# Side-chain swaps in an antibody designed against dihydroneopterin aldolase

The target is 7,8-dihydroneopterin aldolase from Gammaproteobacteria: MDTVFIQGLKATTTIGVYQHERKIKQTIIIDLEMSFDNRPPGLSDNLSDALDYEAISQRTISYAESSKHYLIESMAENLSRLLLEEFSIDKLILTISKPGAVSTADNIGVRIVRP

The starting binder is an antibody Fv: VH: EVQLVESGGGLVQPGGSLRLSCAASGFTLSYEAMNWVRQAPGKGLEWVGEIDPGVDIDTTHYAESVKGRFTISRDDSKNSLYLQMNSLKTEDTAVYYCARIHIFETPSGRYTFIMDPWGQGTTVTVSS VL: DIVMTQTPLSLSVTPGQPASISCKSSQSLLYSDENTFLNWVLQKPGQSPQRLIYEASNRASGVPDRFSGSGSGTDFTLKISRVEAEDVGVYYCMQTYSNQTFGQGTKLEIK

Predicted complex (target, then binder):
């Protein structure tokens, strides 16, 4: 299956279970890998046949920045549901990273596959 | 200049109610964690509660001594913080301060919290 | 709740002499080996509280360099190298790790 991907979407949001985290905005990184048949837009050169990755990017950032999740797992679950409902995506691999959450690690996050 | 001004203090009988107000200027109140702190006569500072920043104005935290009796709210259009005090007791007698927990970013990009500014305080006396 | 315990509760100091105030928390205030959520607050006679030290050791703007904070995890110290008359008041440690709680306060007087 062909894919459309978006890597390194940055959003600032309230995320985490510690009470001090509820008072701050933290940067998270969102990566999307979306199964989509790219042959129709590749043959037609017509924007209306393509997966609208600009709209998906805007929706993803808007959701993340308006949310106050405790767990990145919960954010990932809700965001994947929204994107699959609102866009023509056959399968979504969604990664949410919270860099700096563990000082001895370069990165930490969750990766989910939906449906 | 950032400033907080409390009002609404007074004399009230036990079991009564009172609403305190705190007007903020020089900053947007909804971007900050806003707090109530009280000081009984001759005593130290006691944290009363906090309302978190952001669009979710129902995210509040309270000291155990006031939970269920006090409610913190804000009105973003008036840039004002409120403390609704119900079922007042004599031990609630204090000067009540509003104060901001300001998020202060260090040069290294880490965040820390500073309680600043404080208002001048408003006096609540609960006596029969 | 995180309990903050200060010692001493009262301190009488000759001008020009040092002063030291201890603060202990019931649990660590260190997050991710980076952030220490400990503040010191000063309340001068008849005034509202004012910021003094943040993140255990950093002086707030306008605080003289005779004030210094130190400490780790659960044990913190505020020092005044040479006490002056204007330093009179009550000093509170305050944690911001989980909500806010204050120590009992240390009253500093000049003798």
């Amino acid at each position: 299956m062909d894919t459309v991907f978006i890597q390194g979407l940055k959003a600032t949001t309230t995320i985490g279970v510690y009470q001090h985290e509820r008072k701050i905005k933290q940067t998270i990184i969102i990566d999307l890998e979306m199964s989509f048949d790219n042959r129709p837009p590749g043959l037609s050169d017509n924007l209306s046949d393509a997966l609208d990755y600009e709209a998906i990017s805007q929706r993803t950032i808007s959701y993340a920045e308006s949310s106050k999740h405790y767990l990145i797992e919960s954010m990932a679950e809700n965001l994947s549901r929204l994107l699959l409902e609102e866009f023509s995506i056959d399968k979504l691999i969604l990664t949410i990273s919270k860099p700096g959450a563990v000082s001895t690690a370069d990165n930490i996050g969750v990766r989910i596959v939906r449906p | 200049e950032v400033q907080l001004v409390e009002s609404g203090g007074g004399l009230v009988q036990p079991g009564g109610s009172l609403r305190l107000s705190c007007a903020a200027s020089g900053f947007t109140l909804s971007y900050e964690a806003m707090n109530w702190v009280r000081q009984a006569p001759g005593k130290g500072l006691e944290w009363v509660g906090e309302i978190d920043p952001g669009v979710d104005i129902d995210t509040t935290h309270y000291a155990e001594s006031v939970k269920g009796r006090f409610t913190i709210s804000r009105d973003d259009s008036k840039n004002s913080l409120y403390l609704q005090m119900n079922s007042l007791k004599t031990e609630d007698t204090a000067v009540y301060y509003c104060a901001r927990i300001h998020i202060f970013e260090t040069p290294s990009g880490r965040y820390t919290f500073i309680m600043d500014p404080w208002g001048q305080g408003t006096t609540v006396t609960v006596s029969s | 709740d995180i309990v903050m315990t200060q010692t001493p509760l009262s301190l009488s100091v000759t001008p020009g002499q040092p002063a030291s105030i201890s603060c202990k928390s019931s649990q660590s205030l260190l997050y991710s080996d980076e952030n220490t959520f400990l503040n010191w607050v000063l309340q001068k006679p008849g005034q509202s509280p004012q910021r003094l030290i943040y993140e255990a050791s950093n002086r707030a703007s306008g605080v003289p360099d005779r004030f210094s904070g130190s400490g780790s995890g659960t044990d913190f110290t505020l020092k005044i190298s040479r006490v002056e008359a204007e330093d009179v008041g009550v000093y509170y440690c305050m944690q911001t790790y989980s909500n806010q709680t204050f120590g009992q306060g240390t009253k500093l007087e000049i003798k």

The site centers on target Y18 to I24, which includes a short helix. The heavy chain gathers around target K23, while the light chain meets target Y18 to E21. Numbering is sequential along each chain, and binder residues are marked heavy or light.

Each step changes the running best, initially the starting design. All structures and binding effects here come from computation, with no measurement behind them.

## Step 1: heavy Y111W, light F37S and N99Y

What happens with Y to W at heavy position 111, F to S at light 37 and N to Y at light 99? The originals respectively graze target K25, rest against H20 and hydrogen-bond to Q19.

Result: Predicted affinity decreases. The variant cannot be placed reliably, and no single swap can be blamed.

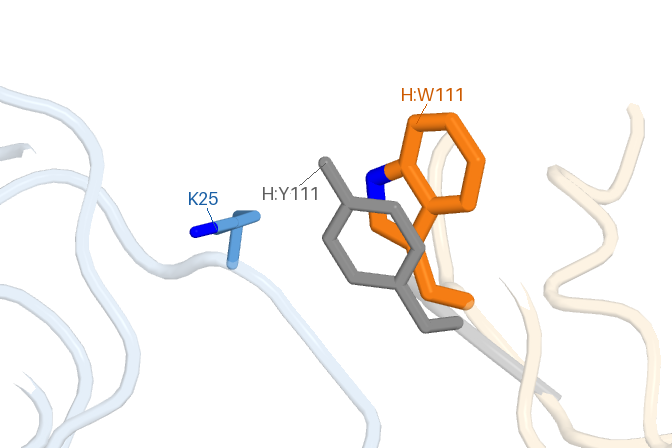
Heavy Y111W is overlaid on the earlier pose near target K25, with the old side chain gray, the new orange and the target blue. In every panel, a dashed line is a polar contact in that particular model; the text counts only contacts that most of the models share.

## Step 2: heavy T59S, light F37Y and Y97F

Heavy T59 brushes target K68, light F37 meets target H20, and light Y97 meets target Y18 and H20. How do T to S at position 59, F to Y at 37 and Y to F at 97 fare?

Result: They are predicted to weaken binding. All are chemically modest, and there is no dependable pose to explain the loss.

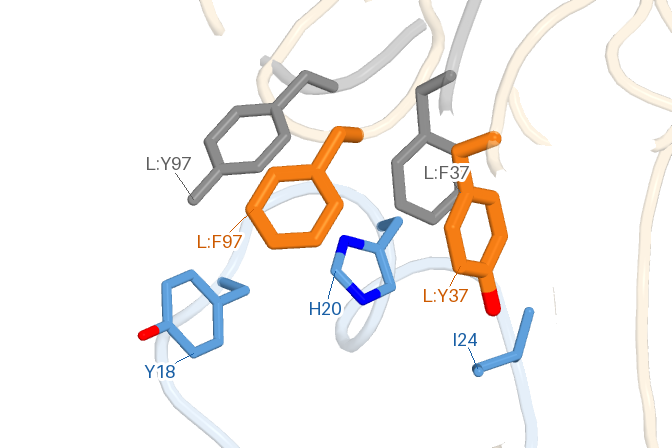
Light Y97F and F37Y appear with target Y18, H20 and I24.

## Step 3: light Y97Q

What does Y to Q at light position 97 do, replacing a ring that lies against target Y18 and H20?

Result: Predicted affinity is lower. The new contacts are uncertain, but glutamine probably cannot match the flat surface tyrosine offers those rings.

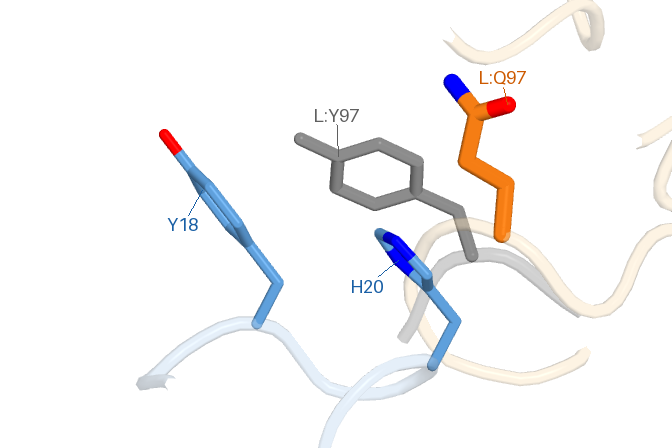
Light Y97Q is shown beside target Y18 and H20.

## Step 4: heavy E50Y, light Y97R and N99S

Heavy E50 forms a salt bridge with target K23, light Y97 contacts target Y18 and H20, and light N99 hydrogen-bonds to target Q19. What follows from E to Y at position 50, Y to R at 97 and N to S at 99?

Result: The trio is predicted to impair binding. No clear pose emerges, though losing the charge pair may contribute.

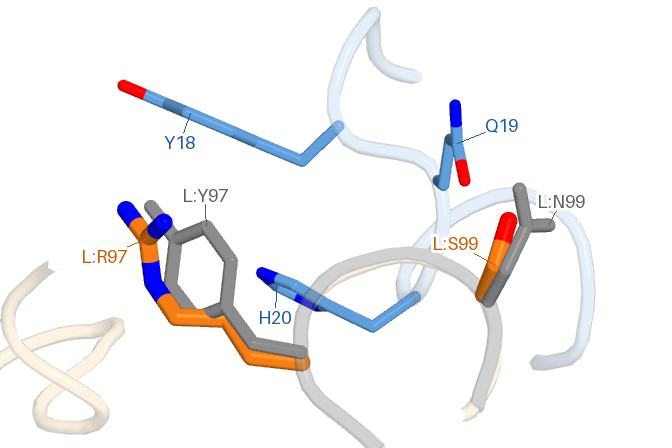
Light Y97R and N99S are overlaid on the earlier pose by target Y18, Q19 and H20.

## Step 5: heavy F113N

Heavy F113 presses against target H20, K23 and I24. What is the effect of F to N at position 113?

Result: Predicted affinity increases greatly, and this becomes the running best. Heavy N113 lies against target K23 and hydrogen-bonds to its backbone. The pose shifts, giving heavy D52 salt bridges to target R22 and K68. Meanwhile heavy E50 and P53 lose their packing against target K23, as does light Y31 against target Y18. The smaller, polar side chain probably lets the antibody settle where both backbone and charges find partners.

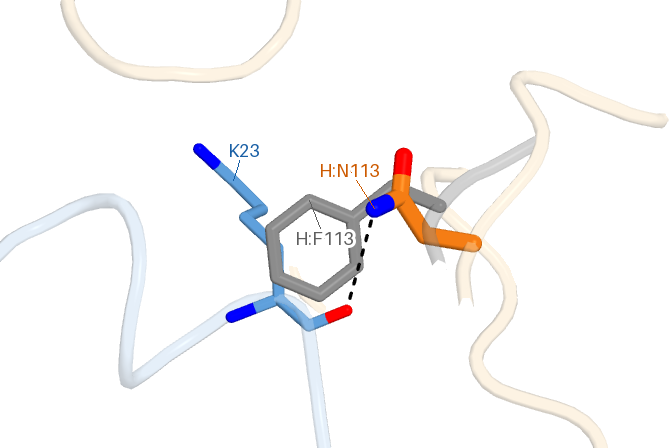
Heavy F113N appears at target K23, with the old binder overlaid on the new pose.

## Step 6: heavy I101V and I103L, light N99Y

Heavy I101 touches target K23, heavy I103 spans target K23 to K25, and light N99 hydrogen-bonds to target Q19. What about I to V at position 101, I to L at 103 and N to Y at 99?

Result: Predicted affinity is much lower. Heavy V101 and light Y99 keep their partners, but heavy L103 leaves target K23. The pose moves and heavy D52 loses its salt bridges, which new hydrogen bonds to target Q19 and E21 apparently cannot offset. The swaps' separate shares are unknown.

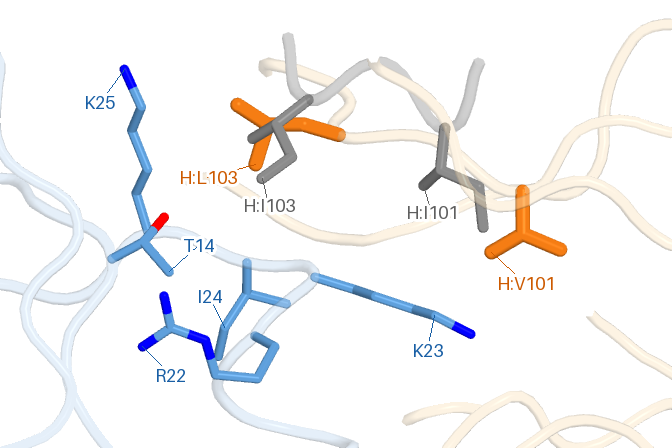
Heavy I103L and I101V are shown with target T14 and R22 to K25.

## Step 7: heavy I57F and N113W, light F37H

Heavy I57 rests on target Y70, heavy N113 holds target K23, and light F37 contacts target H20, K23 and I24. How does the interface take I to F at position 57, N to W at 113 and F to H at 37?

Result: Predicted affinity decreases sharply, with no trustworthy pose. Putting a bulky ring back at heavy 113 is one plausible cause.

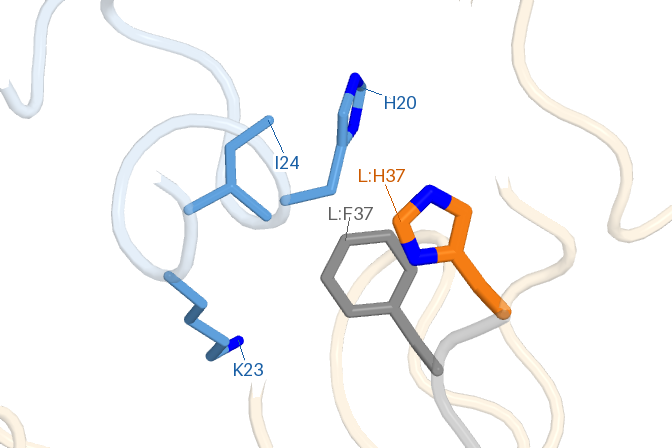
Light F37H sits beside target H20, K23 and I24.

## Step 8: heavy G54L

Heavy G54 only skims target R22, K68 and Y70. What comes of G to L at position 54?

Result: The swap is predicted to weaken binding. Leucine reaches target Y70 and light Y31 gains a hydrogen bond to target E21, while heavy D52 loses packing against target R22 and hydrogen bonding to Y70. These changes need not be the cause, since the loop may simply prefer glycine's flexibility.

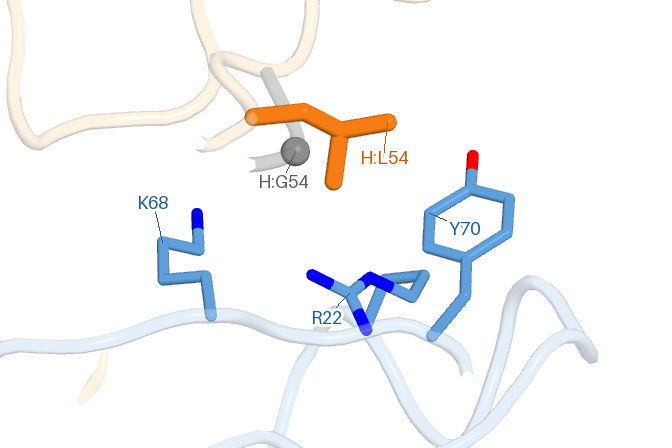
Heavy G54L appears with target R22, K68 and Y70.

## Step 9: heavy D52K, light S98Q and Q100W

Heavy D52 pairs with target R22 and K68 and hydrogen-bonds to Y70. Light S98 grazes target Q19 and K23, and light Q100 hydrogen-bonds to that lysine. What do D to K at position 52, S to Q at 98 and Q to W at 100 bring?

Result: They are predicted to impair binding severely. The pose is unresolved, but a lysine facing positive target residues would likely be repelled.

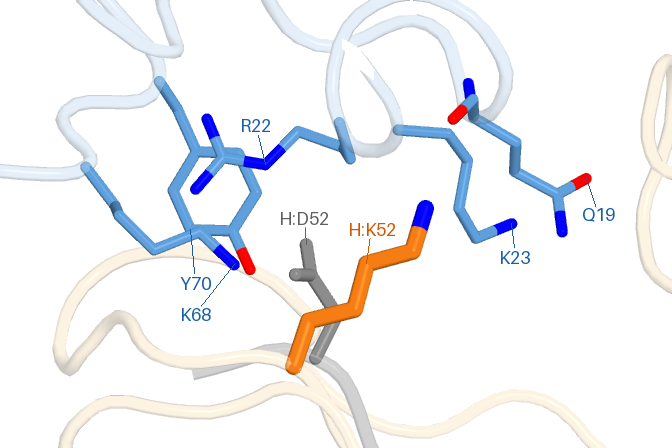
Heavy D52K is overlaid on the earlier pose near target R22, K68 and Y70.

## Step 10: heavy T59I and N113K, light F37N

Heavy T59 hydrogen-bonds to target Y70, heavy N113 to the backbone of target K23, and light F37 lies against target H20, K23 and I24. Where do T to I at position 59, N to K at 113 and F to N at 37 lead?

Result: Predicted affinity is far lower. Without a reliable structure, lost hydrogen bonds, lost ring packing and added positive charge all remain possible reasons.

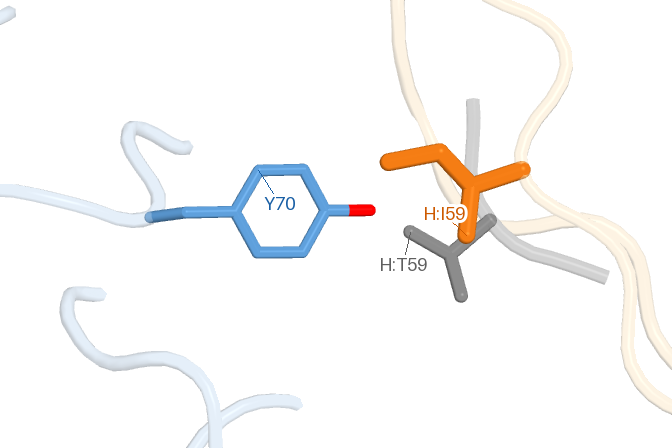
Heavy T59I is overlaid on the earlier pose beside target Y70.

## Step 11: heavy I103W

Heavy I103 lies along target K23, I24 and K25. How does I to W at position 103 compare?

Result: Predicted affinity decreases steeply. No convincing pose is found, which suggests that tryptophan is too large for the space isoleucine fills.

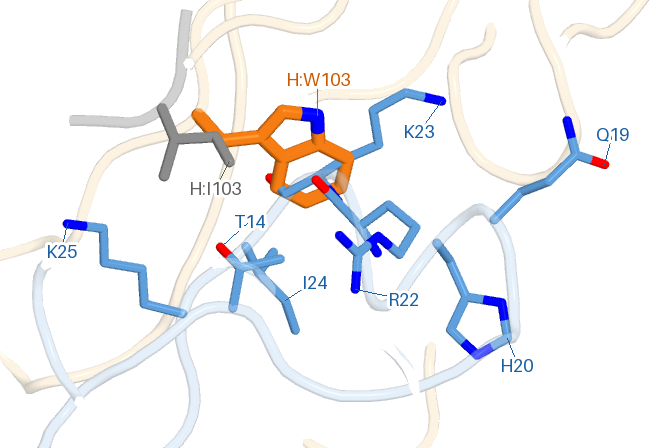
Heavy I103W is overlaid on the earlier pose near target K23, I24 and K25.

## Step 12: light S32L, N35W and Q100I

Light S32 has no lasting target contact, light N35 brushes target I24, and light Q100 hydrogen-bonds to target K23. What happens with S to L at position 32, N to W at 35 and Q to I at 100?

Result: The set is predicted to strengthen binding, and all three swaps join the running best. Light W35 settles against target I24, light L32 skims target Q26 and G100, and light I100 has no steady partner. Packing against target K23 passes from light F37 to light T96. Covering the hydrophobic target I24 may help, though no swap is tested alone.

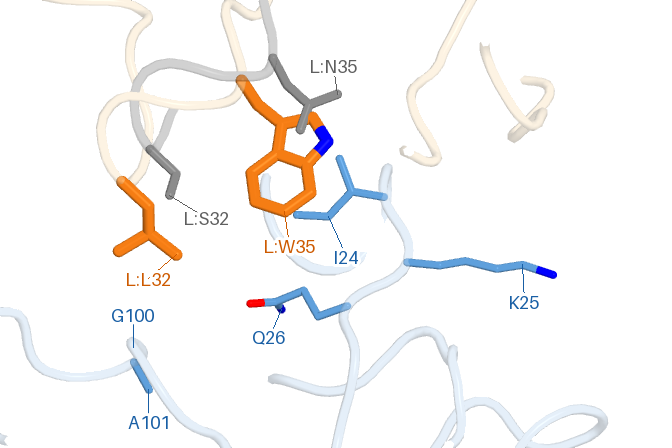
Light N35W and S32L appear with target I24 to Q26, G100 and A101.

## Step 13: light T96Y

Light T96 touches target K23 and makes a backbone hydrogen bond with it. What does T to Y at position 96 change?

Result: Predicted affinity is lower. Tyrosine keeps the packing but loses the hydrogen bond, while light Y97 gains one to target H20. The larger ring may disturb the fit around the lysine.

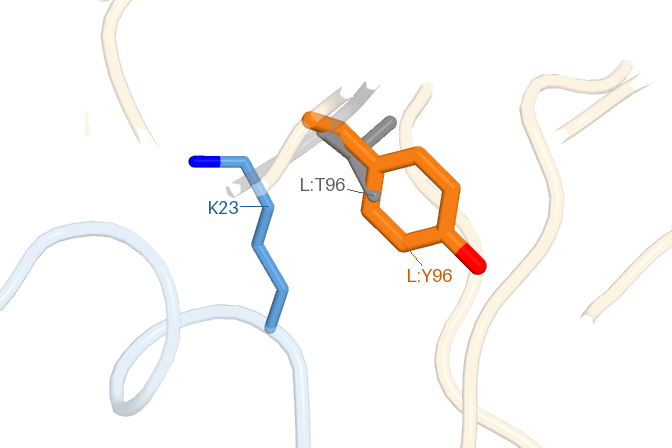
Light T96Y is shown at target K23.

## Step 14: heavy P53D and T59W, light Y97T

Heavy P53 makes a backbone hydrogen bond with target R22. Heavy T59 and light Y97 both pack and hydrogen-bond, at target Y70 and H20 respectively. How do P to D at position 53, T to W at 59 and Y to T at 97 fare?

Result: Together they are predicted to impair binding. Heavy D53 only grazes the target, heavy W59 keeps just the packing, and light T97 just the backbone bond. Heavy D52 and light T96 also lose backbone bonds, so the cost may be shared.

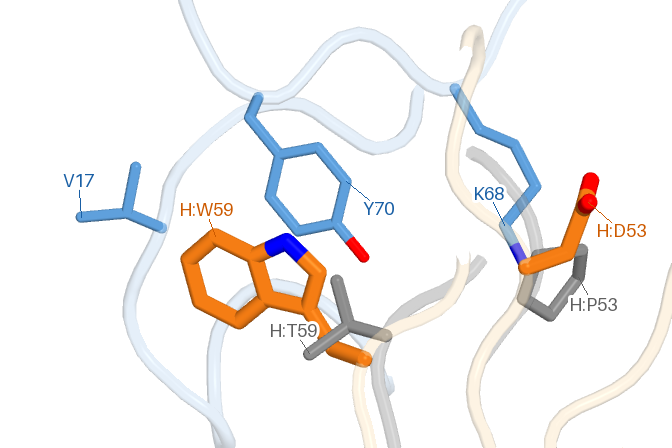
Heavy P53D and T59W appear with target V17, K68 and Y70.

## Step 15: heavy D52E and N113R, light F37S

Heavy D52 engages target R22, K68 and Y70, heavy N113 holds target K23, and light F37 covers target H20 and I24. What follows from D to E at position 52, N to R at 113 and F to S at 37?

Result: Predicted affinity decreases greatly, and the pose is uncertain. The longer heavy-chain residues may not fit, or the missing ring may leave a gap.

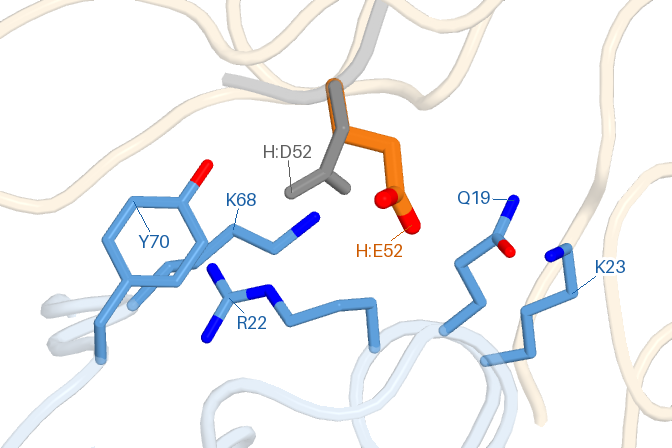
Heavy D52E is overlaid on the earlier pose by target R22, K68 and Y70.

## Step 16: heavy P53D

What does P to D at heavy position 53 do alone, given the proline's backbone hydrogen bond with target R22?

Result: Predicted affinity is essentially unchanged, and the running best keeps proline. Aspartate brushes target R22, K68 and Y70, while heavy D52 loses the same contacts as in step 8, suggesting that those are dispensable. The decline in step 14 therefore probably involves its other swaps.

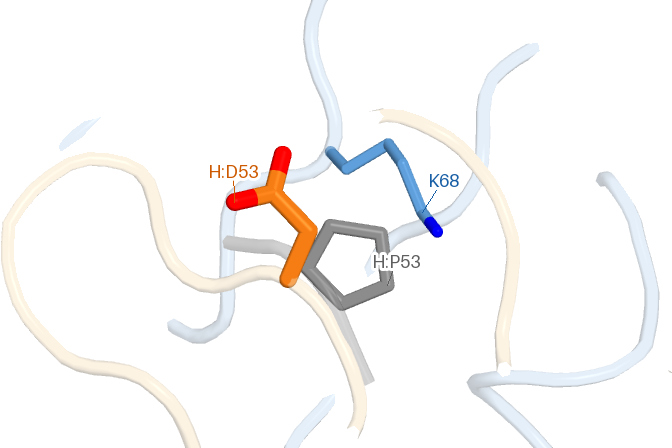
Heavy P53D is shown near target K68.

## The overall best

The design from step 12 comes out on top: VH: EVQLVESGGGLVQPGGSLRLSCAASGFTLSYEAMNWVRQAPGKGLEWVGEIDPGVDIDTTHYAESVKGRFTISRDDSKNSLYLQMNSLKTEDTAVYYCARIHIFETPSGRYTNIMDPWGQGTTVTVSS VL: DIVMTQTPLSLSVTPGQPASISCKSSQSLLYLDEWTFLNWVLQKPGQSPQRLIYEASNRASGVPDRFSGSGSGTDFTLKISRVEAEDVGVYYCMQTYSNITFGQGTKLEIK

It carries heavy F113N and light S32L, N35W and Q100I. Its predicted affinity is far higher than that of the start, and its interface is modelled with moderate confidence.

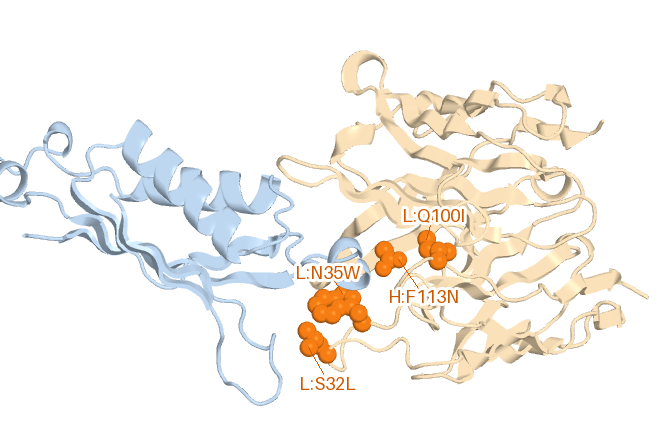
The final complex shows the target in pale blue, the binder in pale orange and the changed side chains as orange spheres.

## What this target wants

The predictions favor a close fit around target K23. That means a small, polar asparagine at heavy 113 to reach its backbone, isoleucines at heavy 101 and 103 alongside it, and a compact threonine at light 96. They also favor acids facing the site's positive charges, with heavy E50 at target K23 and heavy D52 at target R22 and K68.

Rings at light 31, 37 and 97 cover target H20, and tryptophan at light 35 meets target I24, although its benefit is seen only in combination. Polar light N99 and heavy T59 hydrogen-bond to target Q19 and Y70 respectively.

Single swaps argue against large rings at heavy 103, heavy 113 and light 96, leucine at heavy 54, and glutamine at light 97. Less directly, the predictions for combined swaps discourage positive charge at heavy 52 or 113 and replacing the phenylalanine at light 37.